# Shaping a helical minibinder against an SCP2 domain

The starting design is a 63-residue minibinder that lays two helices against its target, an SCP2 domain-containing protein from Actinomycetota.

Target sequence: MPYPFLSPEWIAAMRELRAEYAEHDREVEFDLAANVTVTEPPFGDGAILGHIDTTGPALTIEEGHLDNADFGIEVPWEVAKQLFVDRDPALVMPALMGGKVKLTGDSSKVLAFAALLAPQPGQSLPVPDDTEVDVDVVKSLVARIDEITET

Starting design: DEEEQLKMFKEMLEVAEEEEEYLVERYEEEKKKNSPKAPPIAAKIELYSIMKEQLEEFLKENE

Folding the sequences together gives this model.
Amino acid sequence: MPYPFLSPEWIAAMRELRAEYAEHDREVEFDLAANVTVTEPPFGDGAILGHIDTTGPALTIEEGHLDNADFGIEVPWEVAKQLFVDRDPALVMPALMGGKVKLTGDSSKVLAFAALLAPQPGQSLPVPDDTEVDVDVVKSLVARIDEITET
Amino acid sequence: DEEEQLKMFKEMLEVAEEEEEYLVERYEEEKKKNSPKAPPIAAKIELYSIMKEQLEEFLKENE
């Protein structure tokens, strides 16, 4: 049964899915920490606060804000959800520039983050050059994510 | 704050121009060595070129 993006049920399902694929976790080749505020979710009682951190052994997405992030993003839920569902690289920069997203902090890190969200068609997340990526595993994971996410 | 966001995008364009130039230099170096790193760098160049075009068009329309 699909759940709204970032809902408690969605988060629980995503954590279970991530644990199932944990043997495929790997480092990403960039170093950033971002605070994210998702405004006006259609559920709950306020904005969702989270952060993204790539400095550890794997990309980390957790609740709450870091004290010393490189940059911050404030984004309406509907914008974030549509970007997540569409996964279209061409839509990332227009969404950031469309007037509904607030960006603060290190502009070079913001640009690197946009590149993370907009991989080349047919490519997975950026990984070190000598890392072999199993395309079938990536396709399986994306299909599982689509099954749990309302469109 | 529209003016602060436009400033952010102008800075991002400057960074994208610098990063693309750096990536082209790295690409040429790796290509000379027949390095397996050259194709991933070429893909990054293409991505930064796309982002540059989008930033340029937006800033032209708003300034």

On the binder's first helix, Gln5, Met8, Phe9, Met12, Val15 and Ala16 cover a largely hydrophobic target surface that includes Met97, Leu103, Val110 and Leu111. On the second, Leu47, Tyr48, Met51, Gln54, Leu55 and Phe58 run from the target's Ala118 and Ala115 to its Met93 and Met97. Throughout, residues numbered up to 58 are the binder's, and those from 89 upward are the target's.

All structures and effects here are computed predictions, with no experimental confirmation. Each step modifies the template, meaning the best design so far, and is compared with it.

## The hydrophobic face and its margins

The first step is Met8Phe, in the first helix, where methionine rests against the target's Leu103, Thr104, Ser107 and Val110. The variant is thought to leave the binder less able to bind, so the template stays. Phenylalanine keeps those neighbors and adds Gly105, but a rigid ring may fit this surface less well than a flexible chain.

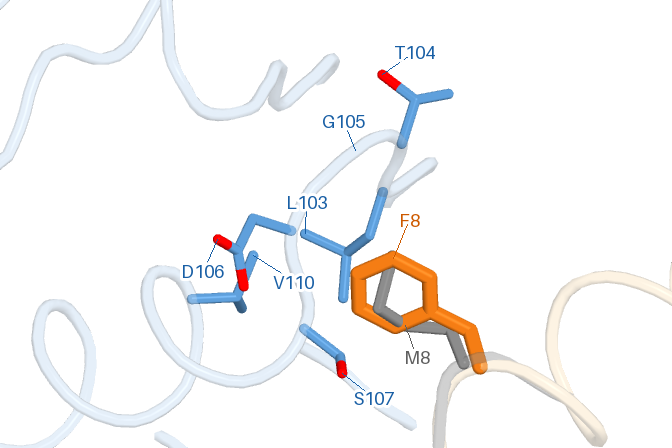
Met8Phe near Leu103, Ser107 and Val110, with the old side chain gray, the new one orange and the target's residues blue. These views use one predicted model apiece and draw its polar contacts as dashes; the text counts only contacts that most of the models share.

Next come Glu46His and Leu55Gln in the second helix. Glu46 has no steady partner on the target, while Leu55 lies against Met93 and Met97. What is modeled here appears to impair binding severely, and the pair is dropped. The variant cannot be placed on the target with confidence. A polar amide between methionines is a plausible cause, though the histidine may contribute.

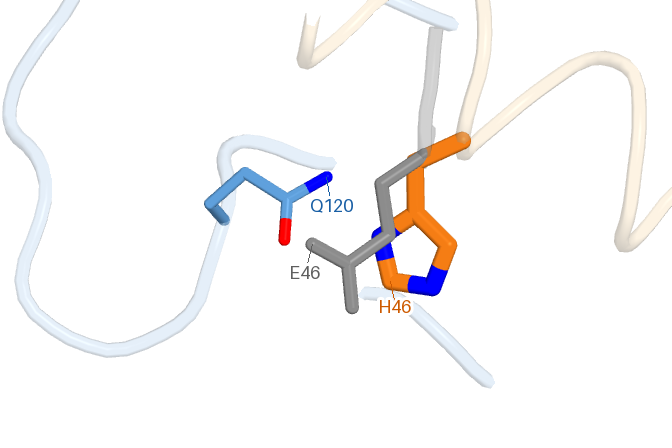
Glu46His near the target's Gln120, with the variant laid onto the earlier design's pose.

## The target's loop and the patch around Ser107

Lys44Asp replaces a second-helix lysine that makes no lasting contact with the target. Introducing it raises the predicted affinity, and the variant becomes the template. Aspartate hydrogen-bonds to both the backbone and the side chain of Ser124, in a target loop. Elsewhere, Lys37 forms a salt bridge with Asp129, Ala43 meets Gln123 and Leu47 reaches Gln120, although Met12 and Ala16 give up some packing. The shorter side chain probably lets the loop settle against the helix.

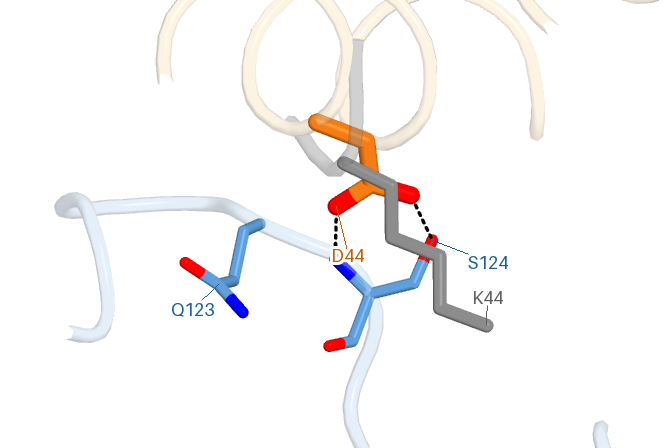
Lys44Asp with the target's Gln123 and Ser124.

Ala43Ser and Leu47Phe follow together. Ala43 touches Gln123, and Leu47 sits against Ala115, Ala118 and Gln120. This variant is thought to be far less able to bind and is set aside. The binder shifts: Ser43 meets Pro121, Phe47 trades Gln120 for Pro89 and Ala114, and Gln5 loses its hydrogen bond to the Leu103 backbone. The ring may be too bulky for the original arrangement, but its effect cannot be separated from the serine's.

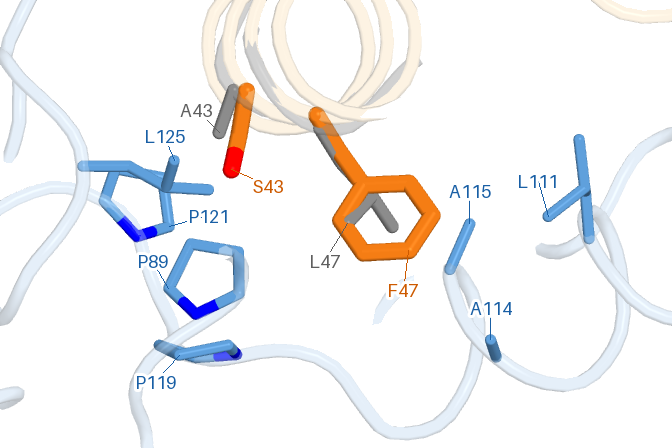
Leu47Phe and Ala43Ser near the target's Pro89, Ala114, Ala115 and Pro121, with the old binder laid onto the new pose.

Met8Phe is now tried on the Asp44 template, where methionine touches Gly105 as well as its earlier partners. In the model it appears to impair binding, and Met8 stays. The ring reaches the same target residues, but Gln5 loses its packing on Leu103, and Glu11 its hydrogen bond to Ser107. Accommodating the ring seems to disturb its neighbors.

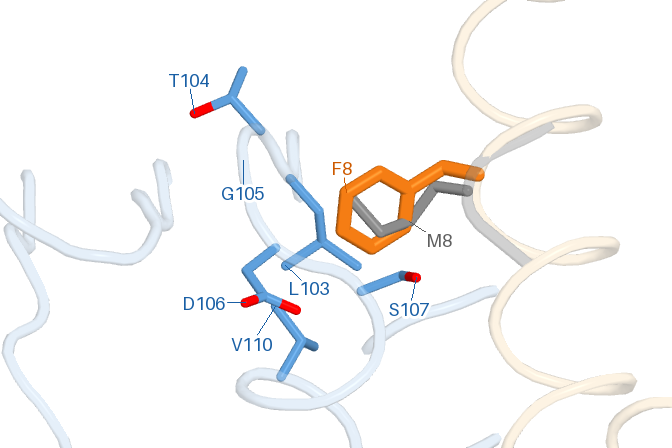
Met8Phe beside the target's Leu103, Gly105, Ser107 and Val110.

The next step combines Val15His with Leu47Thr. Val15 rests on Ser108 and Leu111, and Leu47 on Ala115, Ala118 and Gln120. Introducing the pair raises the predicted affinity, and both substitutions enter the template. His15 hydrogen-bonds to Ser107. Thr47 keeps contact with Ala115 and hydrogen-bonds to Gln123 and the backbone of Gln120, while Ala16 regains Leu111. Both sites border polar target groups that a hydrocarbon cannot satisfy, which may explain the gain, though neither substitution is tested alone.

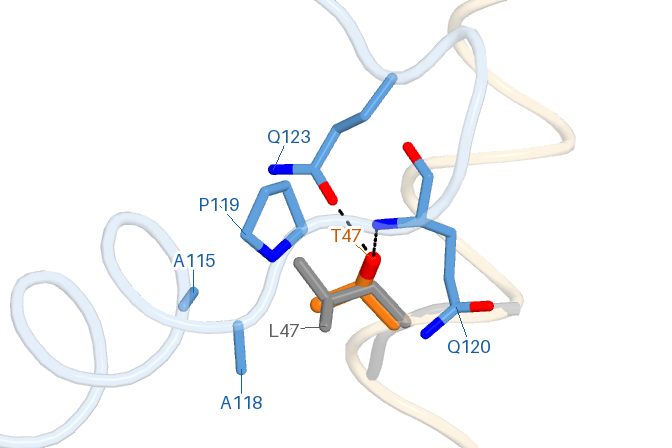
Leu47Thr with the target's Ala115, Gln120 and Gln123.

## The surface around Met93 and Leu111

Met51Tyr and Leu55Ile alter the middle of the interface. Met51 nestles among Met93, Leu111, Ala114 and Ala115, and Leu55 touches Met93 and Met97. The variant is thought to be less able to bind and is not kept. Both new residues retain those partners, and tyrosine adds a hydrogen bond to the Ala114 backbone. However, Thr47 loses its bond to the Gln120 backbone, so the altered packing may come at the loop's expense.

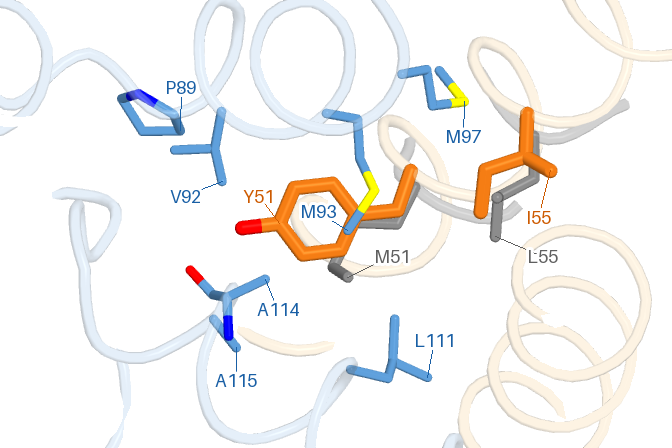
Met51Tyr and Leu55Ile near the target's Met93, Met97, Leu111 and Ala114.

Met51Leu changes the same methionine on its own. It appears to impair binding in the model, so Met51 remains. Leucine keeps Met93 and Ala115 and gains Ala118, but no longer reaches Leu111 or Ala114. The Lys37 salt bridge also disappears. As both side chains are hydrophobic, methionine's length and unbranched shape probably matter here.

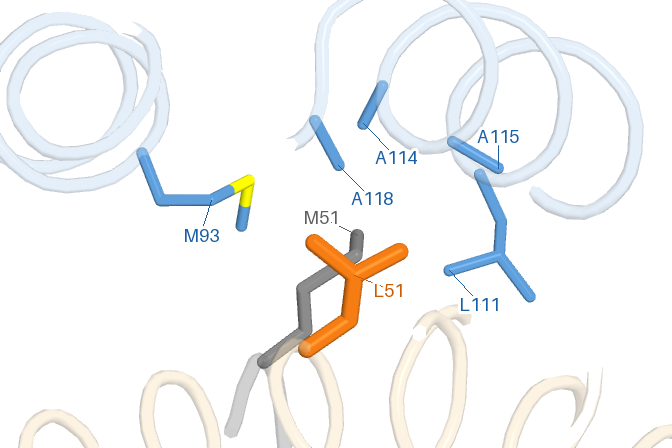
Met51Leu among the target's Met93, Leu111, Ala114, Ala115 and Ala118.

Phe9His and Leu55Val affect both helices. Phe9 covers Leu96, Met97 and Leu103, while Leu55 spans Met93 and Met97. Introducing them sharply lowers the predicted affinity, and neither is adopted. His9 hydrogen-bonds to the Met97 backbone but loses the phenylalanine's packing, and the shorter Val55 reaches only Met97. Together they probably leave too much hydrophobic surface poorly covered.

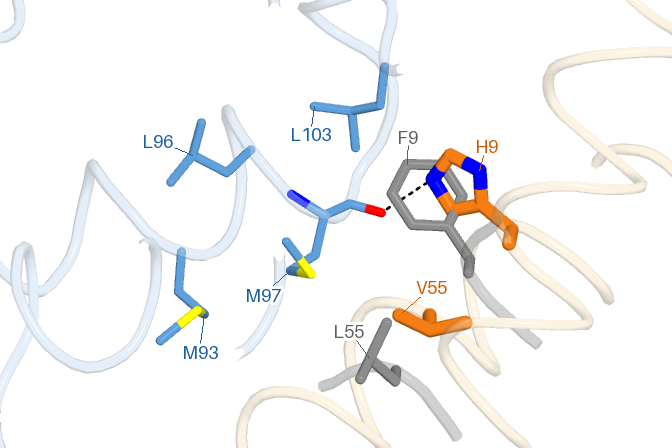
Phe9His and Leu55Val with the target's Met93, Leu96, Met97 and Leu103.

His15Tyr and Met51Trp come next. His15 engages Ser107 and Ser108, and Met51 fills its site between Met93 and Leu111. This variant is thought to be less able to bind, and the template is unchanged. The binder moves, with Tyr15 leaving the serines for Leu111 and Trp51 extending to Pro89 and Val92. Despite a new hydrogen bond from tryptophan to the Pro89 backbone, the larger rings seem to displace useful contacts, including Gln5's bond to Leu103.

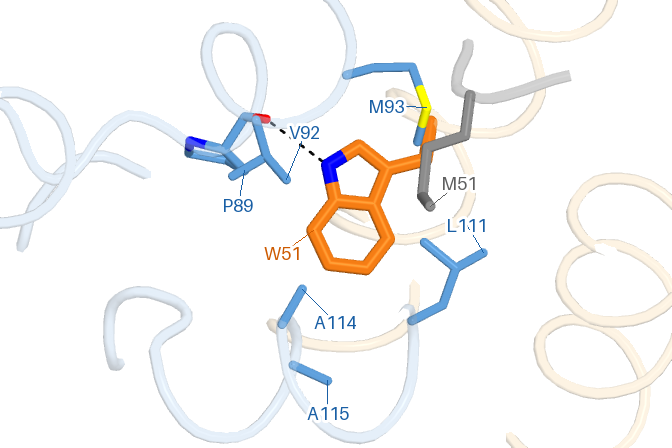
Met51Trp near the target's Pro89, Val92, Met93 and Leu111.

Met8His is then paired with Met51Leu, replacing the methionines that touch Leu103 and Val110, and Met93 and Leu111, respectively. The modeled pair appears to impair binding severely and is discarded. In a shifted pose, His8 hydrogen-bonds to Ser107 but abandons its hydrophobic partners, and Leu51 meets Val92, Met93 and Leu111. Met51Leu alone costs less, suggesting that the polar ring at position 8 adds to the damage.

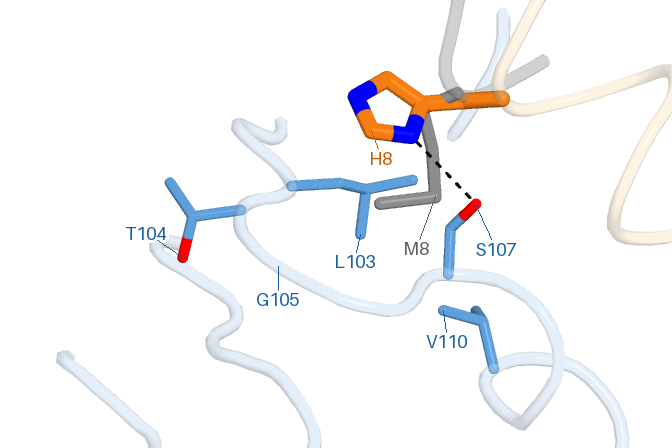
Met8His near the target's Leu103, Ser107 and Val110.

## Along the rim of the interface

Asp44Leu and Phe58Tyr lie far apart on the second helix, where Asp44 hydrogen-bonds to Ser124 and Phe58 leans on Met97. Introducing them keeps the predicted affinity about the same, so the template stands. Tyr58 still touches Met97. Leu44 packs against Gln123, and the backbones of Pro40 and Ser124 form a hydrogen bond. These contacts may compensate for the aspartate's, suggesting that the loop can be held in more than one way.

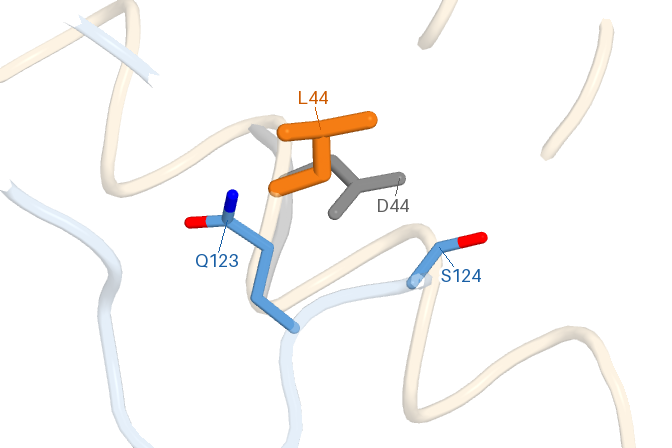
Asp44Leu with the target's Gln123 and Ser124.

Ala16Arg replaces a small first-helix residue that rests on Leu111. The variant is thought to be far less able to bind, and alanine stays. Arginine finds no steady partner on the target, the binder shifts, and His15 loses Ser107. A long, charged side chain probably cannot fit where the helix approaches this leucine.

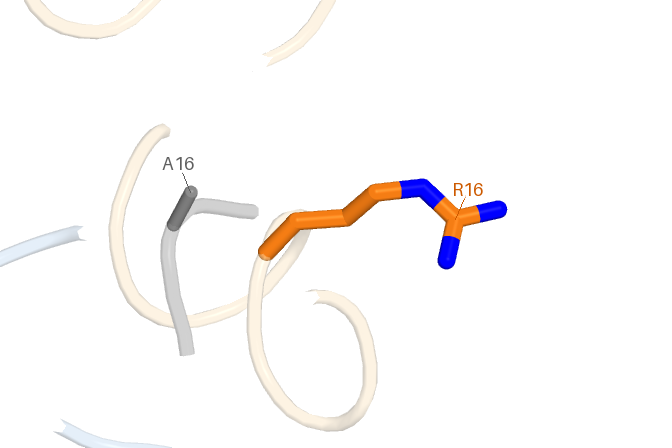
Ala16Arg, with the old binder laid onto the new pose and no target residue close enough to be drawn.

Asp44Gly removes the side chain that bonds to Ser124. In the model this appears to impair binding severely, so Asp44 is retained. Glycine makes no stable contact with the target. Unlike leucine, it offers no packing in place of the hydrogen bonds, and its flexibility may also loosen the helix.

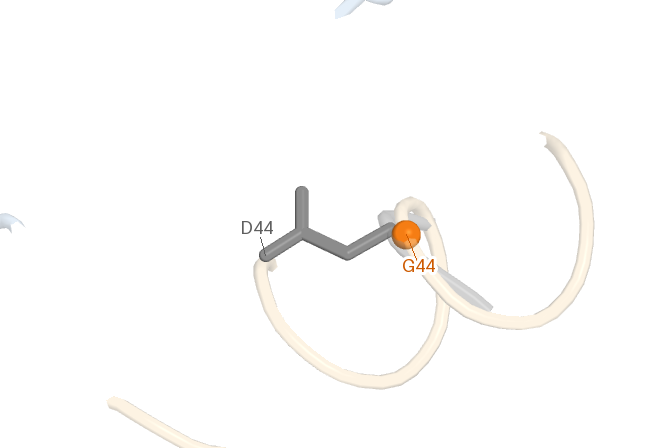
Asp44Gly, with the old binder laid onto the new pose and no target residue near enough to show.

Gln54Asp changes a second-helix residue that touches Met93 in the template. Introducing it leaves the predicted affinity roughly unchanged, and it is not carried forward. Aspartate keeps the same contact, so this position may be exposed enough to tolerate a charge.

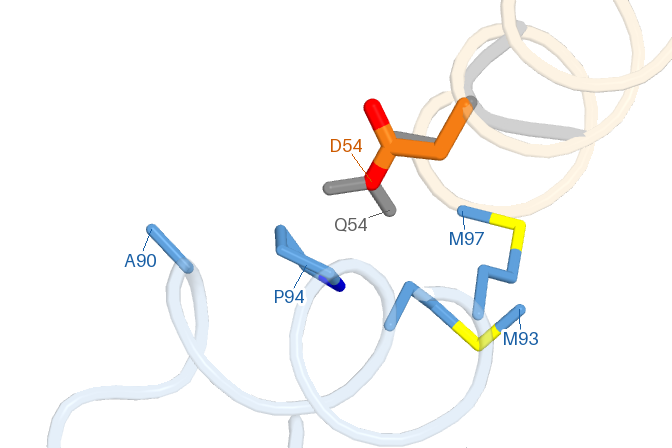
Gln54Asp near the target's Ala90, Met93, Pro94 and Met97.

Glu46Ser and Leu55Met replace a glutamate now resting against Gln120 and the leucine spanning Met93 and Met97. This variant is thought to be about as able to bind as the template, which stays. Ser46 only grazes Gln120, and Met55 keeps Met93 but not Met97. The contacts alone do not explain why these losses cost so little.

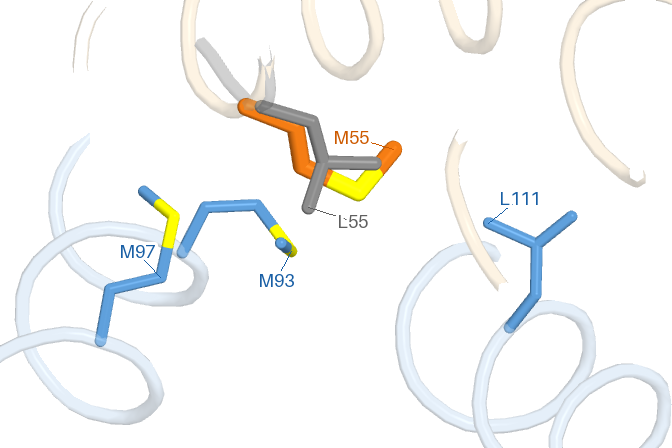
Leu55Met with the target's Met93, Met97 and Leu111.

## What the target wants from a binder

The best design carries Val15His, Lys44Asp and Leu47Thr. It is predicted to bind far better than the starting design, with a confidently modeled interface.

Final design: DEEEQLKMFKEMLEHAEEEEEYLVERYEEEKKKNSPKAPPIAADIETYSIMKEQLEEFLKENE

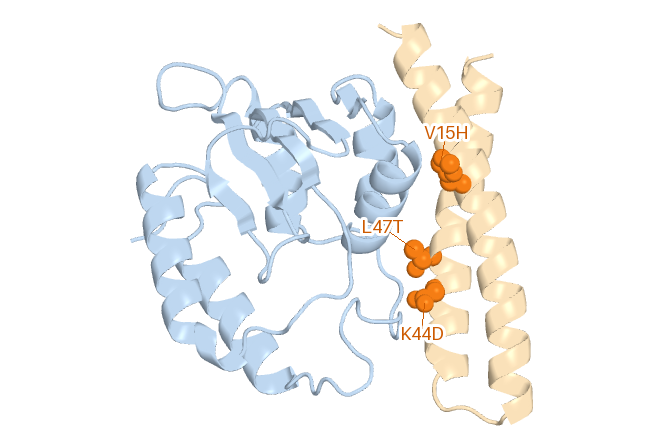
The whole final complex, with the target pale blue, the binder pale orange and the side chains that differ from the start as orange spheres.

The predictions favor a closely fitted hydrophobic center. That means flexible methionines at binder positions 8 and 51, phenylalanine at 9, a small residue at 16, and leucine or perhaps methionine at 55. With Met12 and Tyr48, these cover the target's Met93, Met97, Leu103, Val110 and Leu111.

Around that center, they favor polar partners for polar target groups: His15 at Ser107, Thr47 at Gln120 and Gln123, and Asp44 at Ser124, supported by the bonds from Gln5 to the Leu103 backbone and Lys37 to Asp129. Position 44 seems to need a side chain that engages the loop, and leucine may also serve. Positions 46, 54 and 58 appear more tolerant.

The predictions disfavor phenylalanine at 8, leucine at 51, arginine at 16 and glycine at 44. On the evidence of paired substitutions only, they also caution against large rings at 47 and 51 and polar residues at 8, 9 and 55. An added hydrogen bond seems to help only when the surrounding fit survives.